A shallow, mixed surface poses a chemical problem: a binder must cover its nonpolar parts while accommodating the charged groups beside them. The site considered here, on a STAS domain-containing protein from Aquabacterium sp., combines alanine-rich helices with an acidic loop. The binder is a nanobody.

Target sequence: MTSDYALPAELTIYTIGEVHAQCLNWMKQDQAEHIRLRINAGEVTEVDAAGIQLLLSLSKSLLADHRELQLLSPSTALAAACSALGVDSLLGSPERKGAAQ

Starting nanobody: QVQLVESGGGLVQAGGSLRLSCAASGFTYRILATWWYRQAPGKEREWVAAINRSGSKTWYADSVKGRFTISRDNAKNTVYLQMNSLKPEDTAVYYCNVAYLVSGNYFGEYWGQGTQVTVSA

Co-folded model of the target and the binder:
């Protein structure tokens, strides 16, 4: 039983290089077995614009392959950052938002 | 060039108040959002509050909700953090961070240098 990848507590300009590499490895391990790439986001306590940019870039890459990014249990800090930047779509909405992707 | 300067920190007794300022200058692009973070000695940096561009929406960490208020004055390009009912556990270096839109969904960001807040019992 393989646990889903979890974003680290710090998702910032200082960590995005490592997090990016971890996300790419997770995508390879998943090998498109699922339309939705699941990533646990509950542990994120520090996030800046670079962190959000990483998630947007990942979502765009997945969409090009007809896949979707699914952030599980997004922390309050992550949710606030997404909302403040106007990219609430990263937080996911039930089925109604999927049609616009 | 680009500057982001925090001020207003200092020493205060428990139960007291401080107002932090985060003044931005030299930015070519429009600032979208501003966050306050803090880091106590030996602890991880933690998010405190956020405000959107217009100031119409604000968000707070549970630990400060009801005690802290974030606001902005766009004419002065300054964001404030009003801290009331301060506790010793609020002792930390407080940092502001701004995000600005470069193009499309590409954001730039800038961190301030930090301002020390010390709350004595």
């Amino acid at each position: 039983m393989t646990s889903d990848y979890a974003l680290p507590a710090e998702l910032t300009i200082y960590t995005i290089g490592e997090v990016h590499a971890q996300c790419l490895n997770w995508m390879k391990q998943d090998q498109a077995e699922h339309i939705r790439l699941r990533i646990n986001a509950g542990e994120v306590t520090e996030v800046d614009a670079a962190g959000i940019q990483l998630l947007l870039s990942l979502s765009k890459s997945l969409l090009a392959d007809h896949r979707e990014l699914q952030l599980l249990s997004p922390s309050t800090a992550l949710a606030a950052a997404c909302s403040a930047l106007g990219v609430d779509s990263l937080l996911g909405s039930p089925e109604r938002k999927g049609a616009a992707q | 060039q680009v500057q982001l300067v925090e001020s207003g920190g200092g020493l205060v007794q428990a139960g007291g108040s401080l107002r932090l300022s985060c003044a931005a200058s030299g930015f070519t692009y429009r600032i979208l959002a501003t966050w306050w973070y803090r880091q106590a000695p030996g602890k991880e940096r933690e998010w405190v509050a956020a405000i959107n561009r217009s100031g119409s929406k604000t968000w707070y960490a549970d630990s400060v909700k009801g005690r802290f208020t974030i606001s902005r004055d766009n004419a002065k390009n300054t964001v404030y953090l009003q801290m009331n009912s301060l506790k010793p556990e609020d002792t930390a270096v407080y940092y502001c961070n701004v995000a600005y839109l470069v193009s499309g969904n590409y954001f730039g960001e800038y961190w301030g240098q930090g301002t020390q807040v010390t709350v004595s019992a």

All structures and outcomes here are computed, not measured. Residues are numbered sequentially along each chain, without an antibody numbering scheme.

Initially, the nanobody's CDR1 and CDR2 lie against the target's A80, A81, S83, A84 and L85. Its framework meets target E46, V47 and D48, and CDR3 reaches D48, A49 and Q53. Each mutant is made from, and compared with, the best design so far, called the template. All substitutions are in the nanobody.

## Mutant 1: L32H

The L32H variant is predicted to bind more strongly. In CDR1, leucine and histidine both rest against target L85, so the contacts do not explain the gain. The mutant becomes the template.

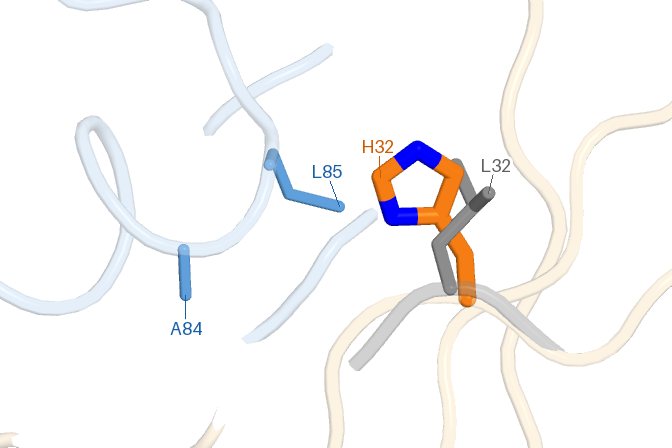
L32H near target A84 and L85, with the old side chain gray, the new one orange and target residues blue. These views use one predicted model apiece and draw its polar contacts as dashes; the text goes by what most predictions agree on, which may be fewer bonds.

## Mutant 2: W35L and N97T

If the template receives W35L and N97T, it is expected to bind much less strongly. W35 in CDR1 covers target A81 and L85, while N97 at the base of CDR3 grazes D48 and A49. The mutant cannot be placed reliably on the target. Losing the broad indole ring could be responsible, but so could branching at position 97. Neither substitution is kept.

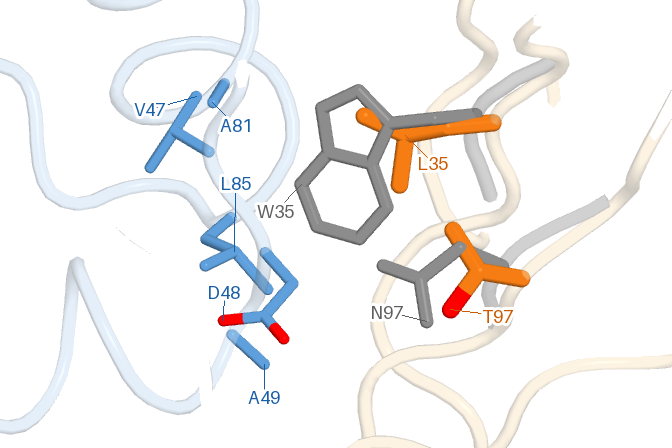
W35L and N97T, laid onto the template's pose, with target V47, D48, A49, A81 and L85.

## Mutant 3: W59F and E109T

Relative to the template, W59F with E109T greatly raises predicted affinity. In CDR2, phenylalanine covers the same target residues as tryptophan: A80, S83 and A84. In CDR3, threonine retains glutamate's contacts with target I13, D48 and A49, but no longer holds a negative charge beside D48. Relief of repulsion is a plausible cause, although the pair does not isolate it. Both enter the template.

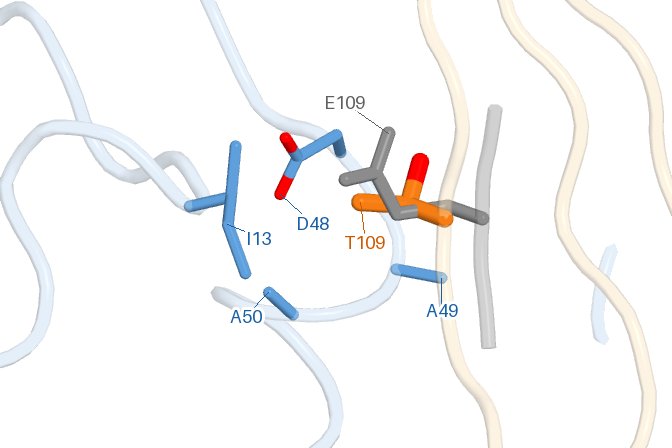
E109T beside target I13, D48, A49 and A50.

## Mutant 4: R53Y and F59L

For predicted binding, R53Y with F59L is about neutral. In CDR2, R53 only brushes target A84, and tyrosine makes no lasting contact. Leucine at 59 keeps target S83 but gives up A80 and A84. Meanwhile, nanobody W35 reaches A84 and K57 hydrogen-bonds to S83, which may compensate. The template stands.

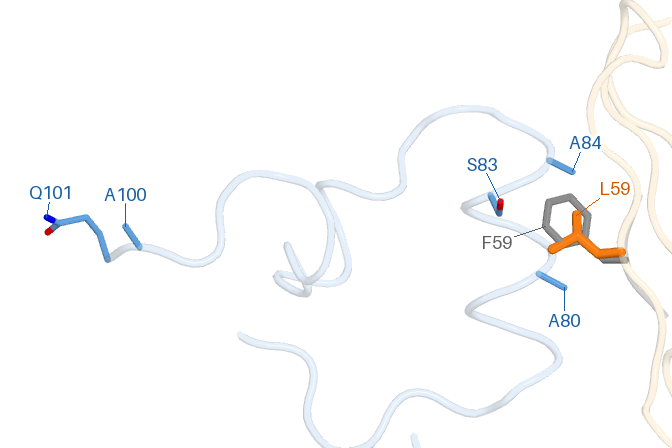
F59L with target A80, S83, A84, A100 and Q101.

## Mutant 5: H32W and T109I

Introducing H32W and T109I weakens modelled binding. Tryptophan, like histidine, meets target L85. Isoleucine at 109 retains target D48 and A49 and trades I13 for A50, but offers no hydroxyl to the acidic loop. Elsewhere, nanobody W35 gains target A84 while Y106 loses Q53. Either substitution could carry the cost, and both are dropped.

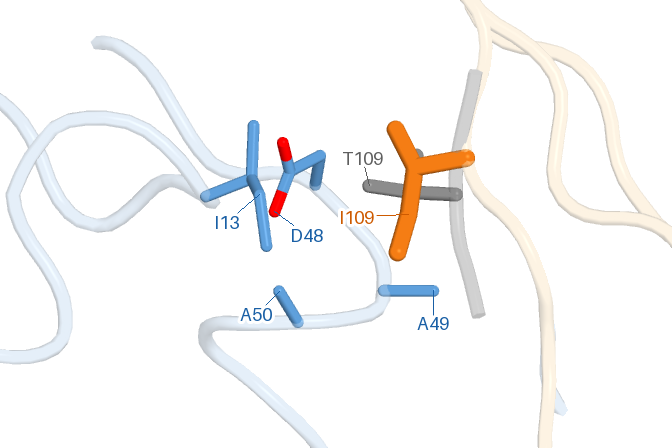
T109I among target I13, D48, A49 and A50.

## Mutant 6: A50V and L101E

The variant with A50V and L101E is predicted to bind more strongly. The nanobody's A50, in CDR2, scarcely reaches target A84, whereas valine sits against both A80 and A84. Its extra methyl groups may fill space over these small residues. Position 101 in CDR3 has no persistent target contact as leucine or glutamate, so valine is the more obvious explanation, though untested alone. Both join the template.

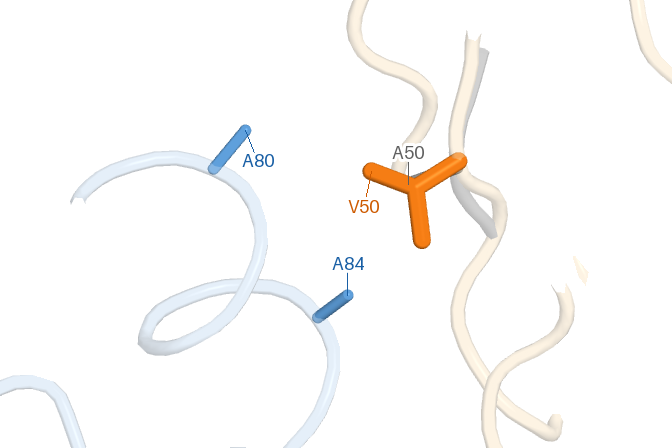
Nanobody A50V facing target A80 and A84.

## Mutant 7: Y106F and F107W

If Y106F and F107W are introduced into CDR3, the nanobody is expected to bind about as strongly. Residue 106 lies against target Q53 with or without its hydroxyl. Tryptophan at 107 preserves the backbone hydrogen bond to Q53 and the contact with L85, and extends to target A49, I52, L56 and V87. The wider nonpolar contact brings no evident net benefit, and the template is unchanged.

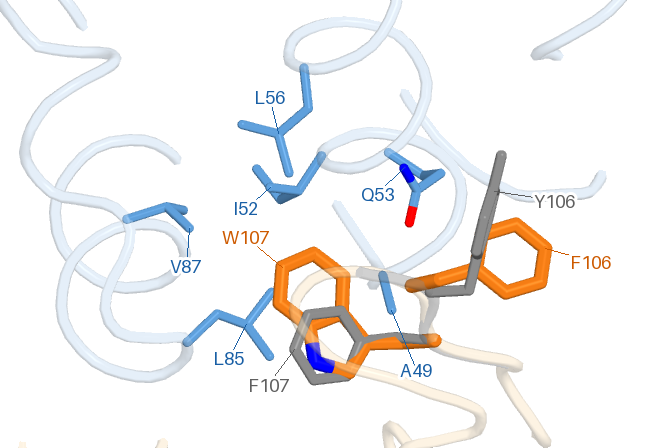
F107W and Y106F with target A49, I52, Q53, L56, L85 and V87.

## Mutant 8: V50E and N105G

Against the template, V50E with N105G sharply lowers predicted affinity. Glutamate at 50 still touches target A80 and hydrogen-bonds to the backbone of A81, but loses A84. Stripping water from a carboxylate on this nonpolar face probably costs more than the bond repays. Glycine at 105 removes a marginal contact with target Q53 and may also loosen CDR3. Neither is retained.

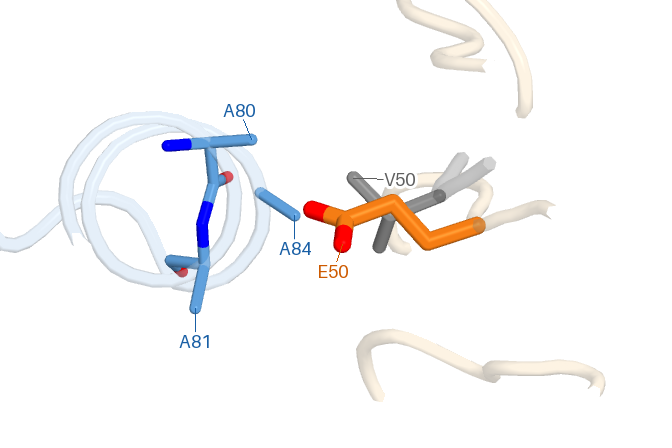
V50E against target A80, A81 and A84.

## Mutant 9: Y106G

For modelled binding, Y106G is essentially inconsequential. Tyrosine lies against target Q53, which glycine hardly reaches. Since the whole ring can go without clear effect, this contact appears to contribute little. The template keeps Y106.

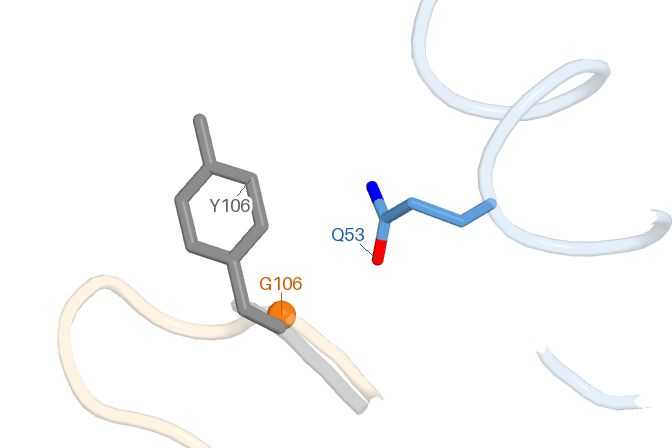
Y106G near target Q53.

## Mutant 10: N105Y and Y106S

Together, N105Y and Y106S leave predicted binding about as it is. Tyrosine at 105 loses asparagine's faint contact with target Q53, and serine at 106 only skims that residue. These CDR3 side chains seem peripheral to the interface. The template stands.

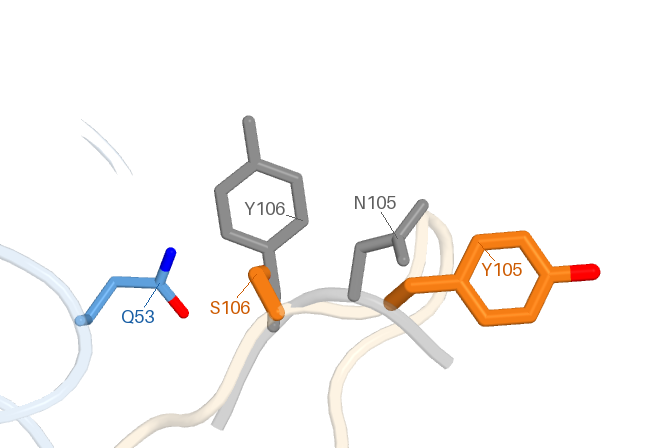
N105Y and Y106S near target Q53.

## Mutant 11: F59L and T109D

The variant with F59L and T109D is predicted to bind far less strongly. Leucine keeps only target A80 from the patch that phenylalanine covers. Aspartate gains a hydrogen bond to the backbone of target A49, but loses I13 and restores a negative charge beside D48. Because F59L is tolerated alongside R53Y, repulsion is the likelier cause, echoing the original E109. Both are discarded.

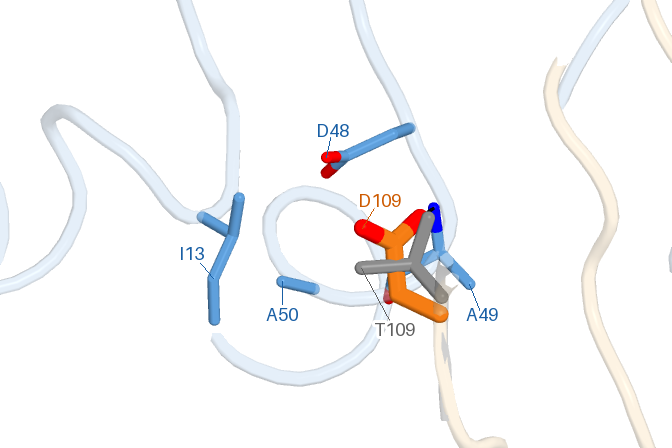
T109D beside target I13, D48, A49 and A50.

## Mutant 12: N97K

If the template receives N97K, it is expected to bind much more weakly. Asparagine only just reaches target D48. Lysine might seem a natural partner for that acid, yet the mutant has no dependable modelled pose. The contacts cannot say why; perhaps a long, charged side chain does not fit at the base of CDR3. N97 stays.

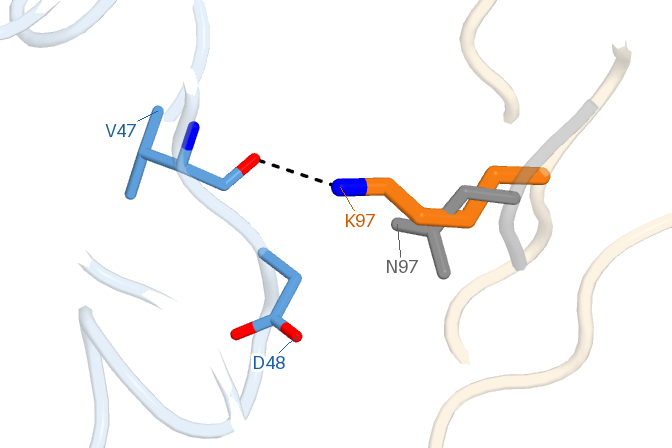
N97K with target V47 and D48.

## Mutant 13: V50L and F107V

Compared with the template, V50L with F107V lowers predicted affinity. Leucine at 50 still meets target A80 and A84. Valine at 107 keeps the backbone hydrogen bond to target Q53 but falls short of L85. Nanobody A33 also loses A84 and L85, although W35 gains D48. Poorer coverage of the helix may explain the decline, with either substitution contributing. Neither is kept.

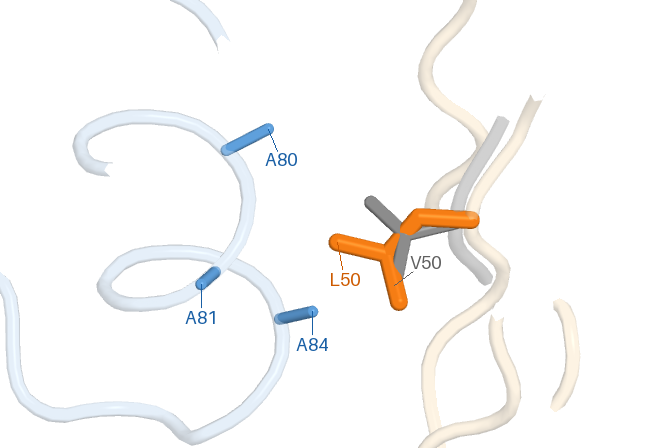
V50L facing target A80, A81 and A84.

## Mutant 14: W35Y and F59Y

For predicted binding, W35Y with F59Y is very harmful. Tyrosine at 35 touches target A81 and hydrogen-bonds to its backbone, but loses L85. Tyrosine at 59 holds A80 and S83 but loses A84. Nanobody A99 replaces A33 against L85, and K57 bonds to the backbone of S83. The new hydrogen bonds apparently cannot make up for the lost nonpolar contact. The template is unchanged.

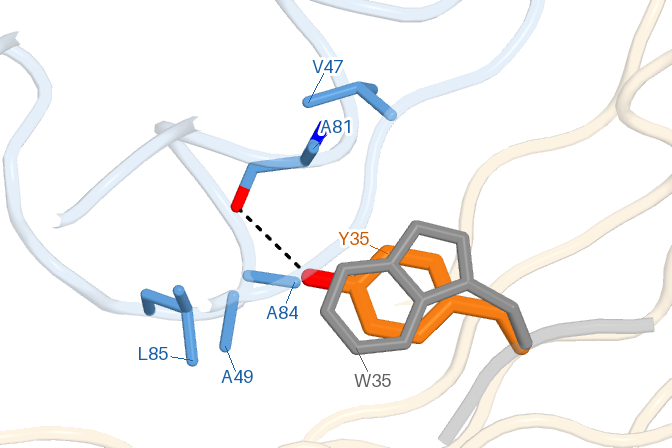
W35Y with target V47, A49, A81, A84 and L85.

## Mutant 15: N52V and F107I

Introducing N52V and F107I weakens modelled binding. In CDR2, valine touches target A84 as asparagine does. Isoleucine at 107 keeps the backbone bond to target Q53 but meets A49 instead of L85. Nanobody A33 again loses A84 and L85, and V50 loses A80. The resemblance to the F107V mutant suggests that a ring at 107 helps seat the helix, though neither change is tested alone. Both are dropped.

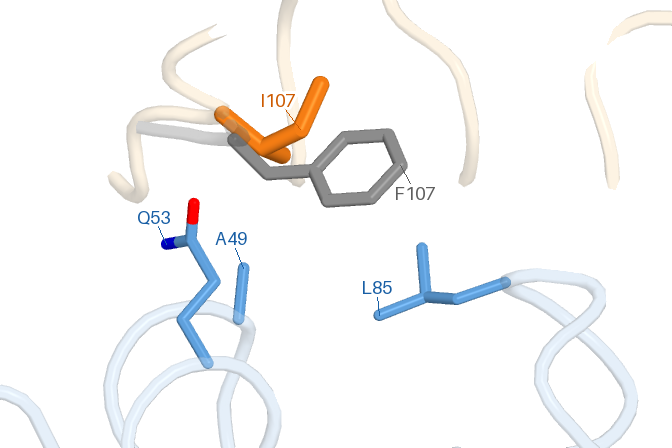
F107I with target A49, Q53 and L85.

## Mutant 16: T109I

The T109I variant is predicted to bind less strongly. Threonine contacts target I13 and D48, whereas isoleucine contacts I13 and A49. Framework residue W111 also loses its packing against target E46 and D48. Being uncharged is thus insufficient at 109: threonine's smaller size or its hydroxyl seems better suited to this loop. T109 stays.

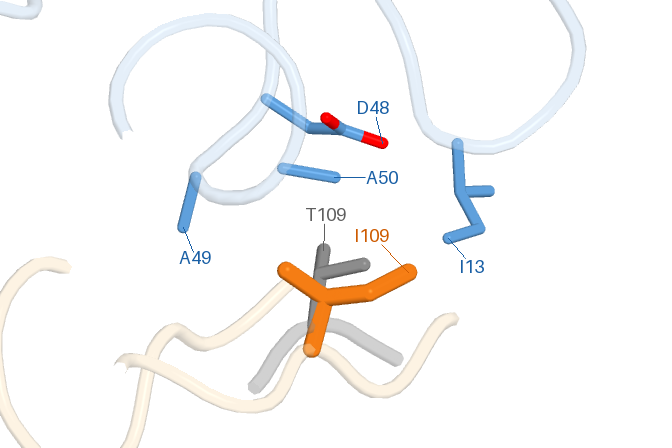
T109I with target I13, D48, A49 and A50.

## Mutant 17: G108N

If G108N is introduced into CDR3, the nanobody is expected to bind just as strongly. Glycine and asparagine both merely graze target A49. Nanobody W111 loses contact with target E46, without apparent cost. The template keeps glycine.

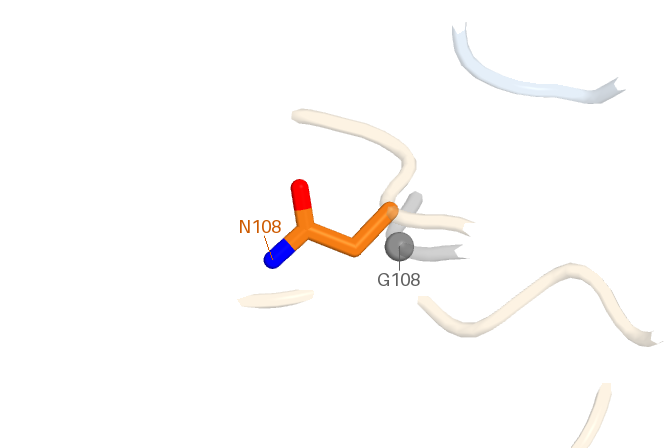
G108N, with no target residue close enough to be drawn.

## What the target wants

The best design is mutant 6, which carries L32H, A50V, W59F, L101E and E109T. It is predicted to bind far more strongly than the starting nanobody, through a confidently modelled interface.

Final nanobody: QVQLVESGGGLVQAGGSLRLSCAASGFTYRIHATWWYRQAPGKEREWVAVINRSGSKTFYADSVKGRFTISRDNAKNTVYLQMNSLKPEDTAVYYCNVAYEVSGNYFGTYWGQGTQVTVSA

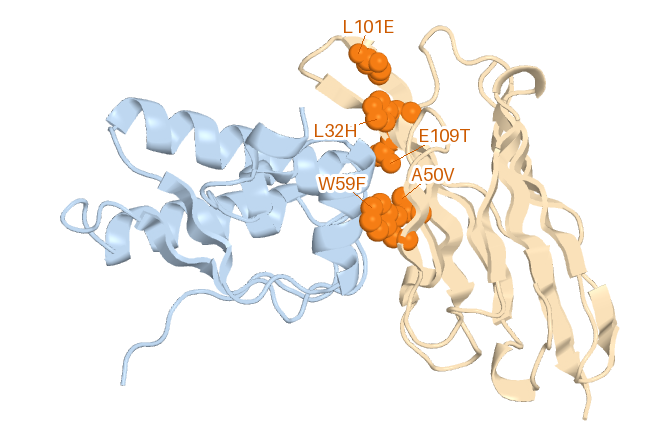
The final complex, with the target pale blue, the nanobody pale orange and side chains that differ from the start as orange spheres.

Over the target's A80, A81, A84 and L85, the predictions favor close nonpolar coverage: nanobody W35 and F59, compact V50, and an aromatic ring at 107, whose backbone also bonds to target Q53. Histidine is preferred to leucine at 32. Most of these preferences are inferred from paired substitutions.

At the acidic loop, they favor small, neutral, polar T109 beside target D48, and retaining N97. The framework supplies contacts that no mutant tests directly: R45 forms a salt bridge with target E46, Y37 hydrogen-bonds to the V47 backbone, W111 bonds to D48, and W47 covers T76, A77 and A80. Nanobody positions 105, 106 and 108 appear permissive.

The predictions argue against acids at nanobody positions 50 and 109, isoleucine at 109, lysine at 97, aliphatic residues at 107, and replacing W35. On this surface, they do not favor gaining a hydrogen bond at the price of nonpolar coverage or a like charge beside target D48.